Substitutions in a minibinder against bacterial mannose-6-phosphate isomerase

The starting design was a helical minibinder of 66 residues, lying across strands and loops of its target, bacterial mannose-6-phosphate isomerase. All structures and binding effects described here were computed, not measured.

Target sequence: MSNLNEVGKVYERPWGTYQTINFTDKSQTKIITVKPKGQLSLQKHFKRAEHWVVVTGKPTITVDENVKEYNVGEHIFIPKESVHRLENFTDSDIQIIEVQVGDYLGEDDIVRLEDIYKRD

Starting design: QENEEEIRELIQELRIIARIIRYYIRKAIRKLRGGDSSAIELIRRIIRLIRNFIRIARELIRKLRQ

Backbone model:
């Protein structure tokens, strides 16, 4: 198990923050906050699925070929291996609750399509 | 075979990137029509995504020639 996510600790990134609020053998629950104009990487995971609930703002969310804005209270399911991205095109913070479900929840289970294709 | 699976993955990635580019273009046009200077940031993202699209397309072509 990776030691990178400590329960309760807020991790800062250029786009905002994430914080793990619960971690079990089969699940991890995170609060993700994205600054105005912030963008996470376009990414996928092989060993987990994710459920997102929009708490604040109007995020733009990509799941595979679907790209659209979502409202507070909407739920988004991200299957294993689905390409996804969380973006904030608005002038206010957006926030989601992310529940990861799977047999392996380590931080190294990630492929970043943008990073892979930028190398050359 | 594994090469066929890799080809399918590259095609899927290209489809996804194309959808994102299309979404960004629509949003950029709306912002330009409204005089919203944040369109410049979207244009930069579009250019980056087009470069990524081209790189993936080249890889797909290489695999198809095998």
């Amino acid at each position: 198990m990776s030691n990178l996510n400590e329960v309760g600790k807020v991790y800062e990134r250029p786009w905002g923050t994430y914080q793990t609020i619960n971690f079990t053998d089969k699940s991890q629950t995170k609060i993700i906050t994205v600054k105005p104009k912030g963008q996470l990487s376009l990414q996928k995971h092989f060993k987990r699925a994710e459920h997102w609930v929009v708490v604040t703002g109007k995020p733009t969310i990509t799941v595979d070929e679907n790209v659209k804005e979502y409202n507070v209270g909407e739920h988004i399911f991200i299957p294993k291996e689905s390409v996804h991205r969380l973006e904030n095109f608005t002038d206010s913070d957006i926030q989601i609750i992310e529940v990861q479900v799977g047999d392996y929840l380590g931080e190294d289970d990630i492929v970043r399509l943008e990073d892979i294709y930028k190398r050359d | 075979q594994e090469n066929e699976e890799e080809i399918r993955e590259l095609i899927q990635e290209l489809r996804i990137i194309a959808r994102i580019i299309r979404y960004y273009i629509r949003k950029a046009i709306r912002k330009l029509r409204g005089g919203d200077s944040s369109a410049i940031e979207l244009i930069r993202r579009i250019i980056r995504l087009i470069r990524n699209f081209i790189r993936i397309a080249r890889e797909l072509i290489r695999k198809l020639r095998q």

The binder's first helix supplied most of the interface. Its Ile16, Ile20 and Tyr23 lay along a surface that included target Val83, Leu42, Thr62 and Val67, while its Tyr24 hydrogen-bonded to target Gln39, Arg85 and Glu87. From the second helix, binder Leu42 rested on target Phe89, and binder Arg45 formed a salt bridge with target Glu87. This design was the first template, the running best on which substitutions were made.

Round 1 made I20M, replacing an isoleucine that sat against target Leu42 and Thr62. Predicted binding was weaker, and the template was kept. The variant could not be placed reliably on the target, so its contacts were unknown. Flexible methionine may have filled this site less well than compact, branched isoleucine.

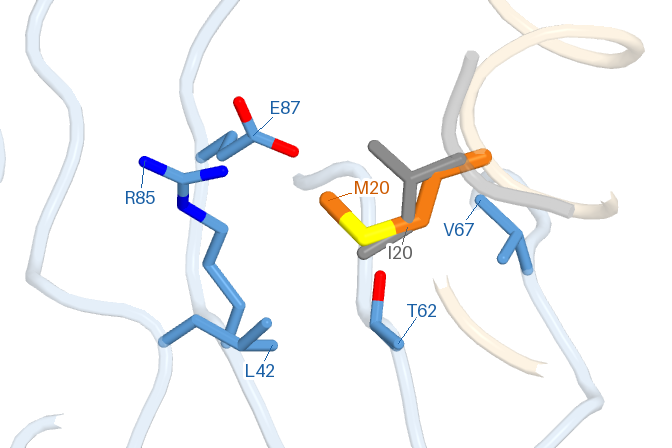
I20M near target Leu42, Thr62 and Val67, with the old side chain in gray, the new one in orange and target residues in blue. Each close-up shows one of several predicted models, with close polar atoms joined by dashes; the text follows the consensus of the predictions, so the two can differ.

Round 2 tried Q12G/I20M, adding to the same methionine a change at binder Gln12, which only grazed target Asp64. The pair was predicted to bind worse than the template and was dropped. Again there was no dependable placement. Glycine tends to destabilize helices, but its effect here was not isolated.

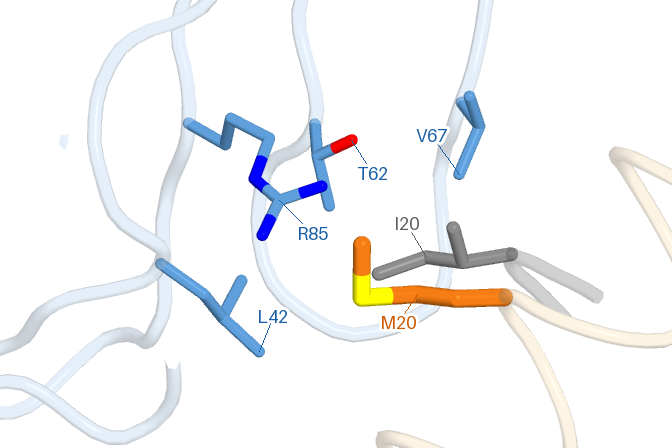
I20M with target Leu42, Thr62, Val67 and Arg85.

In round 3, I16T/S38I altered both helices. Binder Ile16 had rested on target Asp64 and Val83, and binder Ser38 had just reached target Lys37. The combination was predicted to impair binding and was set aside. With the binding geometry uncertain, contacts could not show which substitution was responsible.

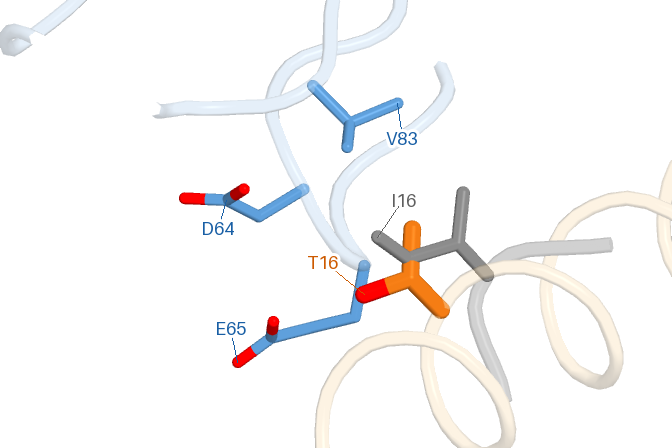
I16T beside target Asp64, Glu65 and Val83.

Round 4 tested R19A, shortening an arginine that lay against target Glu65. Predicted binding was much stronger, and the variant became the template. Binder Ala19 still touched that glutamate, although binder Glu13 lost contact with target Leu113. The arginine had formed no salt bridge despite the opposite charge nearby, so a small, helix-favoring alanine may have offered similar packing without a long side chain to accommodate.

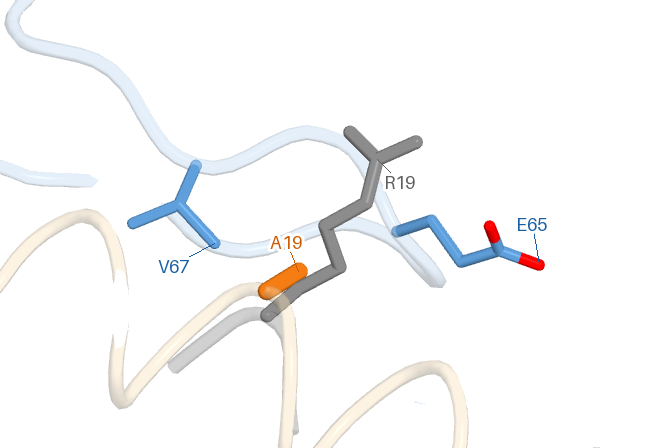
R19A beside target Glu65 and Val67.

Round 5 applied I16T alone, at the isoleucine touching target Asp64 and Val83. Predicted binding was essentially unchanged, and the template kept Ile16. The threonine held both contacts, reached target Leu42 and hydrogen-bonded to the backbone of target Asp64, while binder Glu13 regained target Leu113. The new polar bond perhaps offset the loss of nonpolar surface.

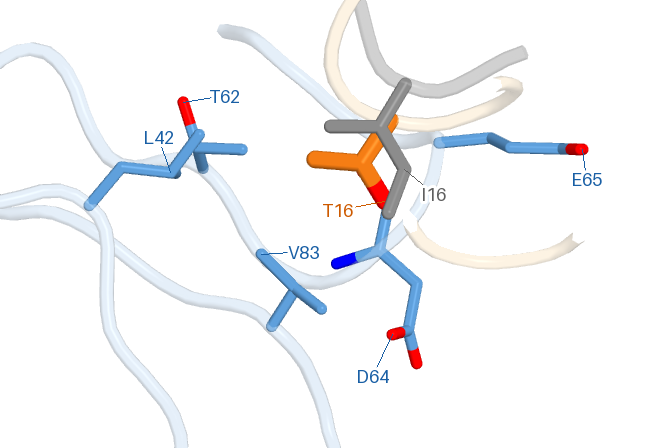
I16T among target Leu42, Thr62, Asp64, Glu65 and Val83.

Round 6 made A19R/R45S. Binder Ala19 sat on target Glu65, and binder Arg45 now only brushed target Lys37, Gln39, Glu87 and Phe89. The variant was predicted to bind far worse and was discarded. No reliable arrangement of the complex emerged. Reversing round 4 probably contributed, though the serine may have added its own cost.

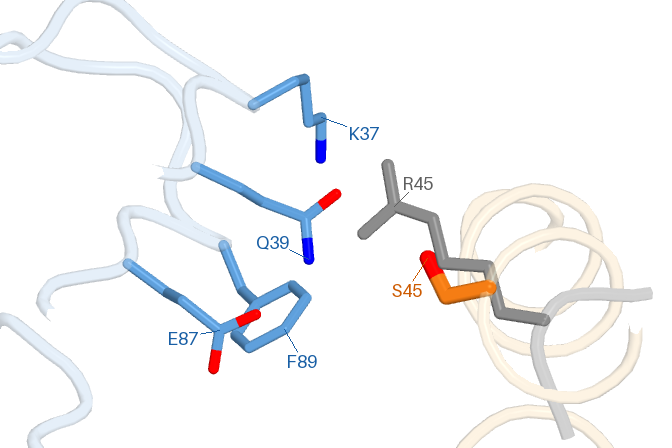
R45S near target Lys37, Gln39, Glu87 and Phe89.

Round 7 introduced S38I/L42Y on the second helix, where Ser38 had no lasting contact and Leu42 leaned on target Phe89. The pair was predicted to improve binding and joined R19A in the template. Both new side chains met target Phe89, and Ile38 also lay along target Lys37. The binder shifted, bringing its Glu41 onto target Phe89 and its Glu13 onto target Leu113, while its Lys27 left Phe89 for a salt bridge with target Glu69. Hydrogen bonds from binder Tyr23 to target Thr60 and from binder Tyr24 to target Gln39 were lost. Better burial of the target's phenyl ring plausibly outweighed those losses.

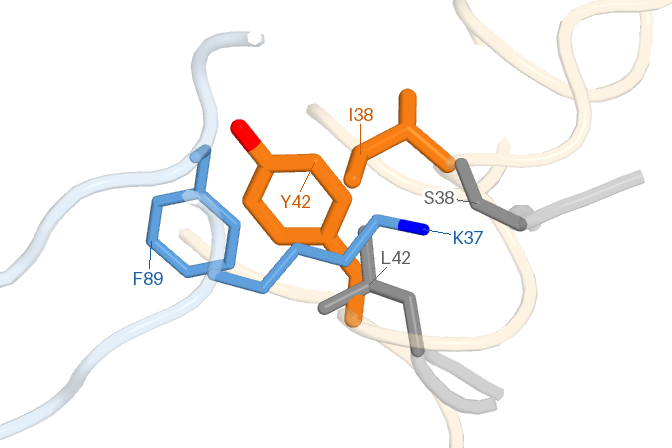
S38I/L42Y beside target Lys37 and Phe89.

Round 8 made I38N, exchanging the isoleucine on target Lys37 and Phe89 for a polar residue of similar size. This was expected to reduce affinity sharply, so Ile38 stayed. The asparagine hydrogen-bonded to the lysine but no longer covered the phenylalanine. Nonpolar packing at this position apparently mattered more than a hydrogen bond.

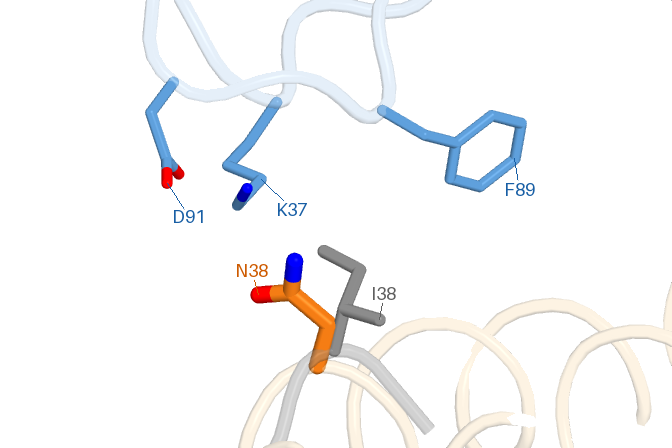
I38N with target Lys37, Phe89 and Asp91.

In round 9, R15H replaced an arginine that formed a salt bridge with target Glu65. Predicted binding was much weaker, and the template stood. Binder His15 scarcely reached the glutamate. Being shorter and mostly uncharged at neutral pH, histidine probably could not stand in for the ion pair.

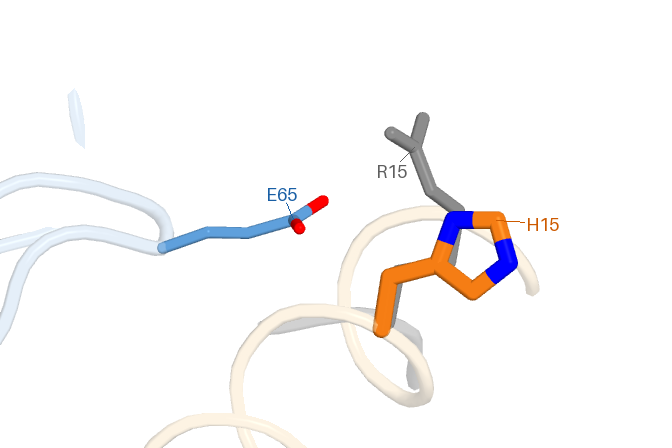
R15H next to target Glu65.

Round 10 tried I20L, at the isoleucine nestled among target Leu42, Thr62 and Val67. The variant was predicted to bind far worse and was not kept. Binder Leu20 held the latter two contacts but lost target Leu42. On the second helix, Arg45 moved its hydrogen bond from the backbone of target Lys37 to target Gln39, Arg48 lost its bond to that glutamine, and Leu49 left target Glu114. Together with round 1, this suggested that the site depended on isoleucine's shape as well as its hydrophobicity.

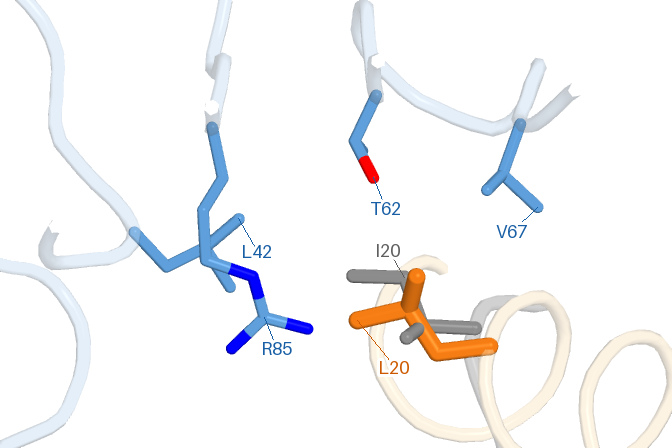
I20L among target Leu42, Thr62, Val67 and Arg85.

Round 11 combined I16T/I38S. Binder Ile16 had touched target Asp64 and Val83, and binder Ile38 had touched target Lys37 and Phe89. The pair was predicted to impair binding severely and was rejected. Thr16 kept its neighbors and again bonded to the target backbone, but Ser38 made no stable contact, and binder Asn52 came off target Glu114. Since I16T alone had been neutral on an earlier template, losing Ile38 was the likelier cause.

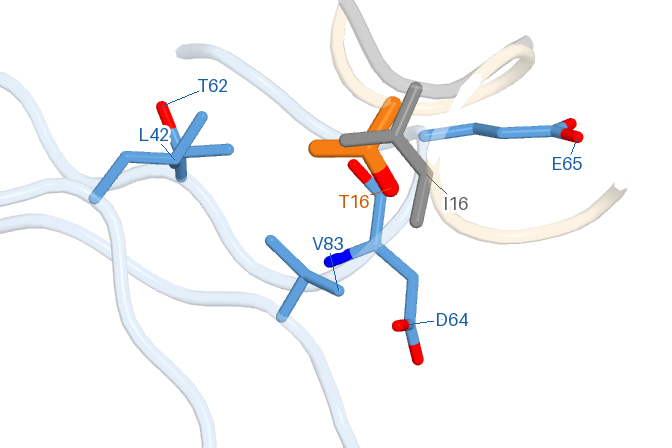
I16T with target Asp64, Glu65, Val83 and their neighbors.

Round 12 made Y23F, removing the hydroxyl from a ring that lay over target Thr60, Val67 and Lys68. Predicted binding was weaker, and the tyrosine was retained. Binder Phe23 lost the lysine contact, and binder Leu49 and Asn52 parted from target Glu114. The hydroxyl had no hydrogen bond to the target in this template, so its value may have been extra reach at a polar edge.

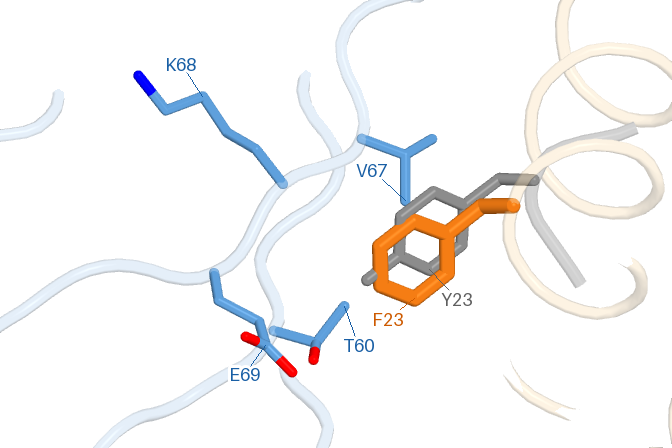
Y23F near target Thr60, Val67, Lys68 and Glu69.

Round 13 tested R15Y/I16Y, replacing the arginine paired with target Glu65 and the isoleucine on target Asp64 and Val83. These substitutions were expected to reduce affinity greatly, and neither was carried forward. Both tyrosines touched target Glu65, and Tyr16 kept the isoleucine's partners, but the salt bridge was gone. Binder Tyr23 also lost target Thr60, and binder Leu49 lost target Glu114. The missing charge was a likely cause, as in round 9, though added bulk could have contributed.

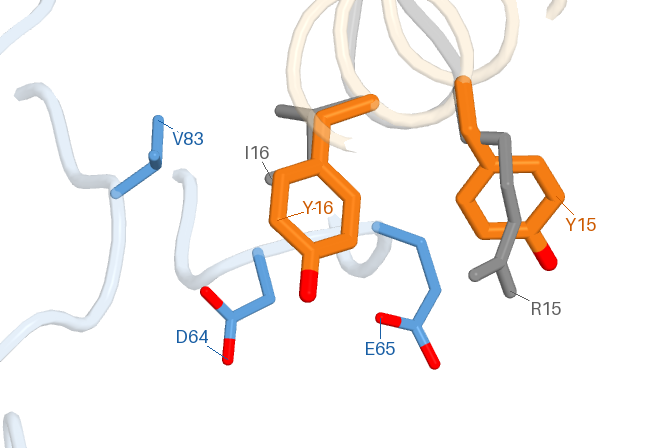
R15Y/I16Y beside target Asp64, Glu65 and Val83.

Round 14 made E13I/K27M. Binder Glu13 had rested on target Leu113, and binder Lys27 had formed a salt bridge with target Glu69. The variant was predicted to bind better and became the template. Ile13 touched both target Leu113 and Tyr117, and binder Ile56 also reached that tyrosine. Met27 only skimmed target Glu69, and binder Leu49 and Asn52 left target Glu114. A nonpolar partner for this hydrophobic patch on a target helix seemed the likely benefit, but neither substitution was tested alone.

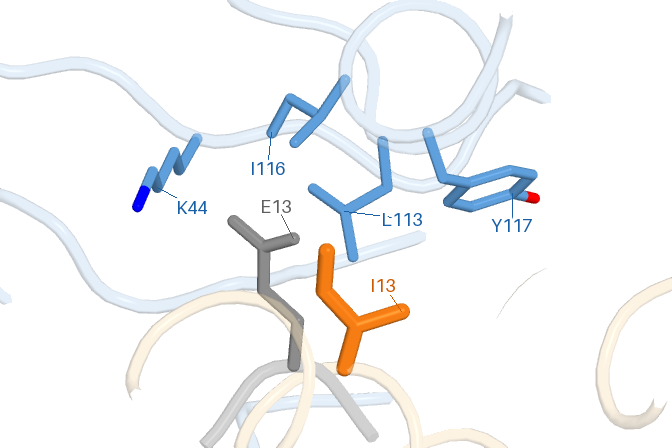
E13I near target Lys44, Leu113, Ile116 and Tyr117.

In round 15, E9V/R45F replaced another pair of charged residues. Binder Glu9 had formed a salt bridge with target Lys44. Binder Arg45 had paired with target Glu87, bonded to the backbone of target Lys37 and lain against target Gln39 and Phe89. Predicted binding was far weaker, leaving the template as it was. The variant had no trustworthy placement, but neither new side chain could make those polar bonds, which may explain the loss.

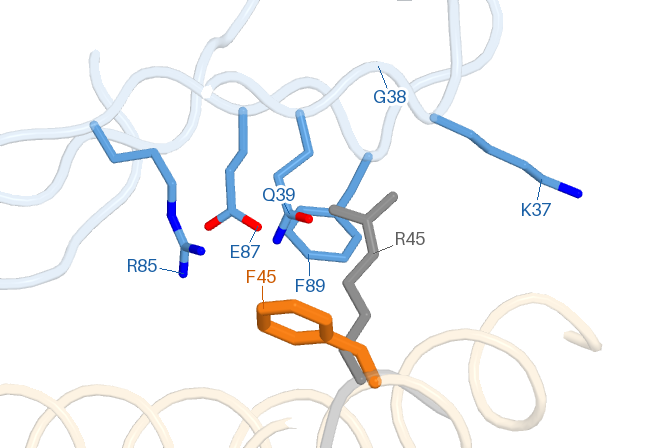
R45F, with the variant laid onto the template's pose, near target Lys37, Gln39, Glu87 and Phe89.

Round 16 tried Y42D/R45Y, changing the tyrosine on target Phe89 and the same arginine that linked target Lys37 and Glu87. The pair was predicted to bind much worse and was dropped. Binder Asp42 had no persistent contact, and binder Tyr45 traded the arginine's network for a hydrogen bond to target Arg85. Binder Tyr24 lost its own bond to Arg85, and binder Ile38 left target Lys37. Binder Tyr23 gave up target Lys68 for a bond to target Thr60 and, with binder Met27, moved onto target Phe89. These gains apparently could not replace the lost aromatic packing and salt bridge, whose separate costs were unresolved.

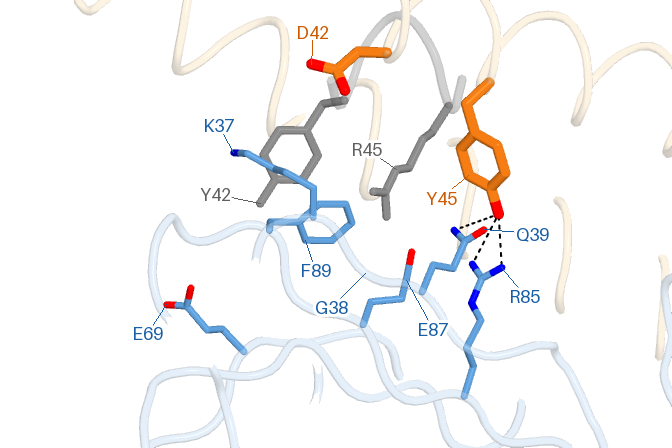
Y42D/R45Y among target Lys37, Gln39, Arg85, Glu87 and Phe89.

The best design was the round 14 template, E13I/R19A/K27M/S38I/L42Y relative to the start. Its interface was modelled with confidence, and its predicted binding was much stronger than that of the starting design.

Final design: QENEEEIRELIQILRIIAAIIRYYIRMAIRKLRGGDSIAIEYIRRIIRLIRNFIRIARELIRKLRQ

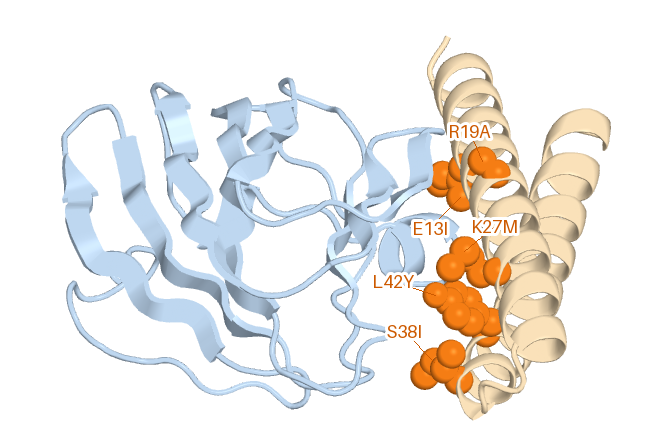
The final complex, with the target in pale blue, the binder in pale orange and the side chains changed from the start as orange spheres.

Against this target, the predictions favored well-fitted nonpolar side chains in three areas. In the center, binder Ile20 suited target Leu42 and Thr62, flanked by Tyr23 and by Ile16, where threonine was tolerated as a single change. Around target Phe89 they favored binder Ile38, accompanied by Tyr42. At target Leu113 and Tyr117 they favored binder Ile13, tested only alongside Met27. Facing target Glu65, the preference was for a small residue at binder position 19 and a long, positive one at 15. The best design also kept binder Arg45 and Glu9 paired with target Glu87 and Lys44, and binder Tyr24, never varied, bonded to target Arg85 and Glu87.

On the binder, the predictions argued against polar residues at position 38, leucine or methionine at 20, arginine at 19 and removal of the hydroxyl at 23. Every variant that gave up Arg15 or Arg45 also had much weaker predicted binding, although Arg45 was only ever replaced together with another residue.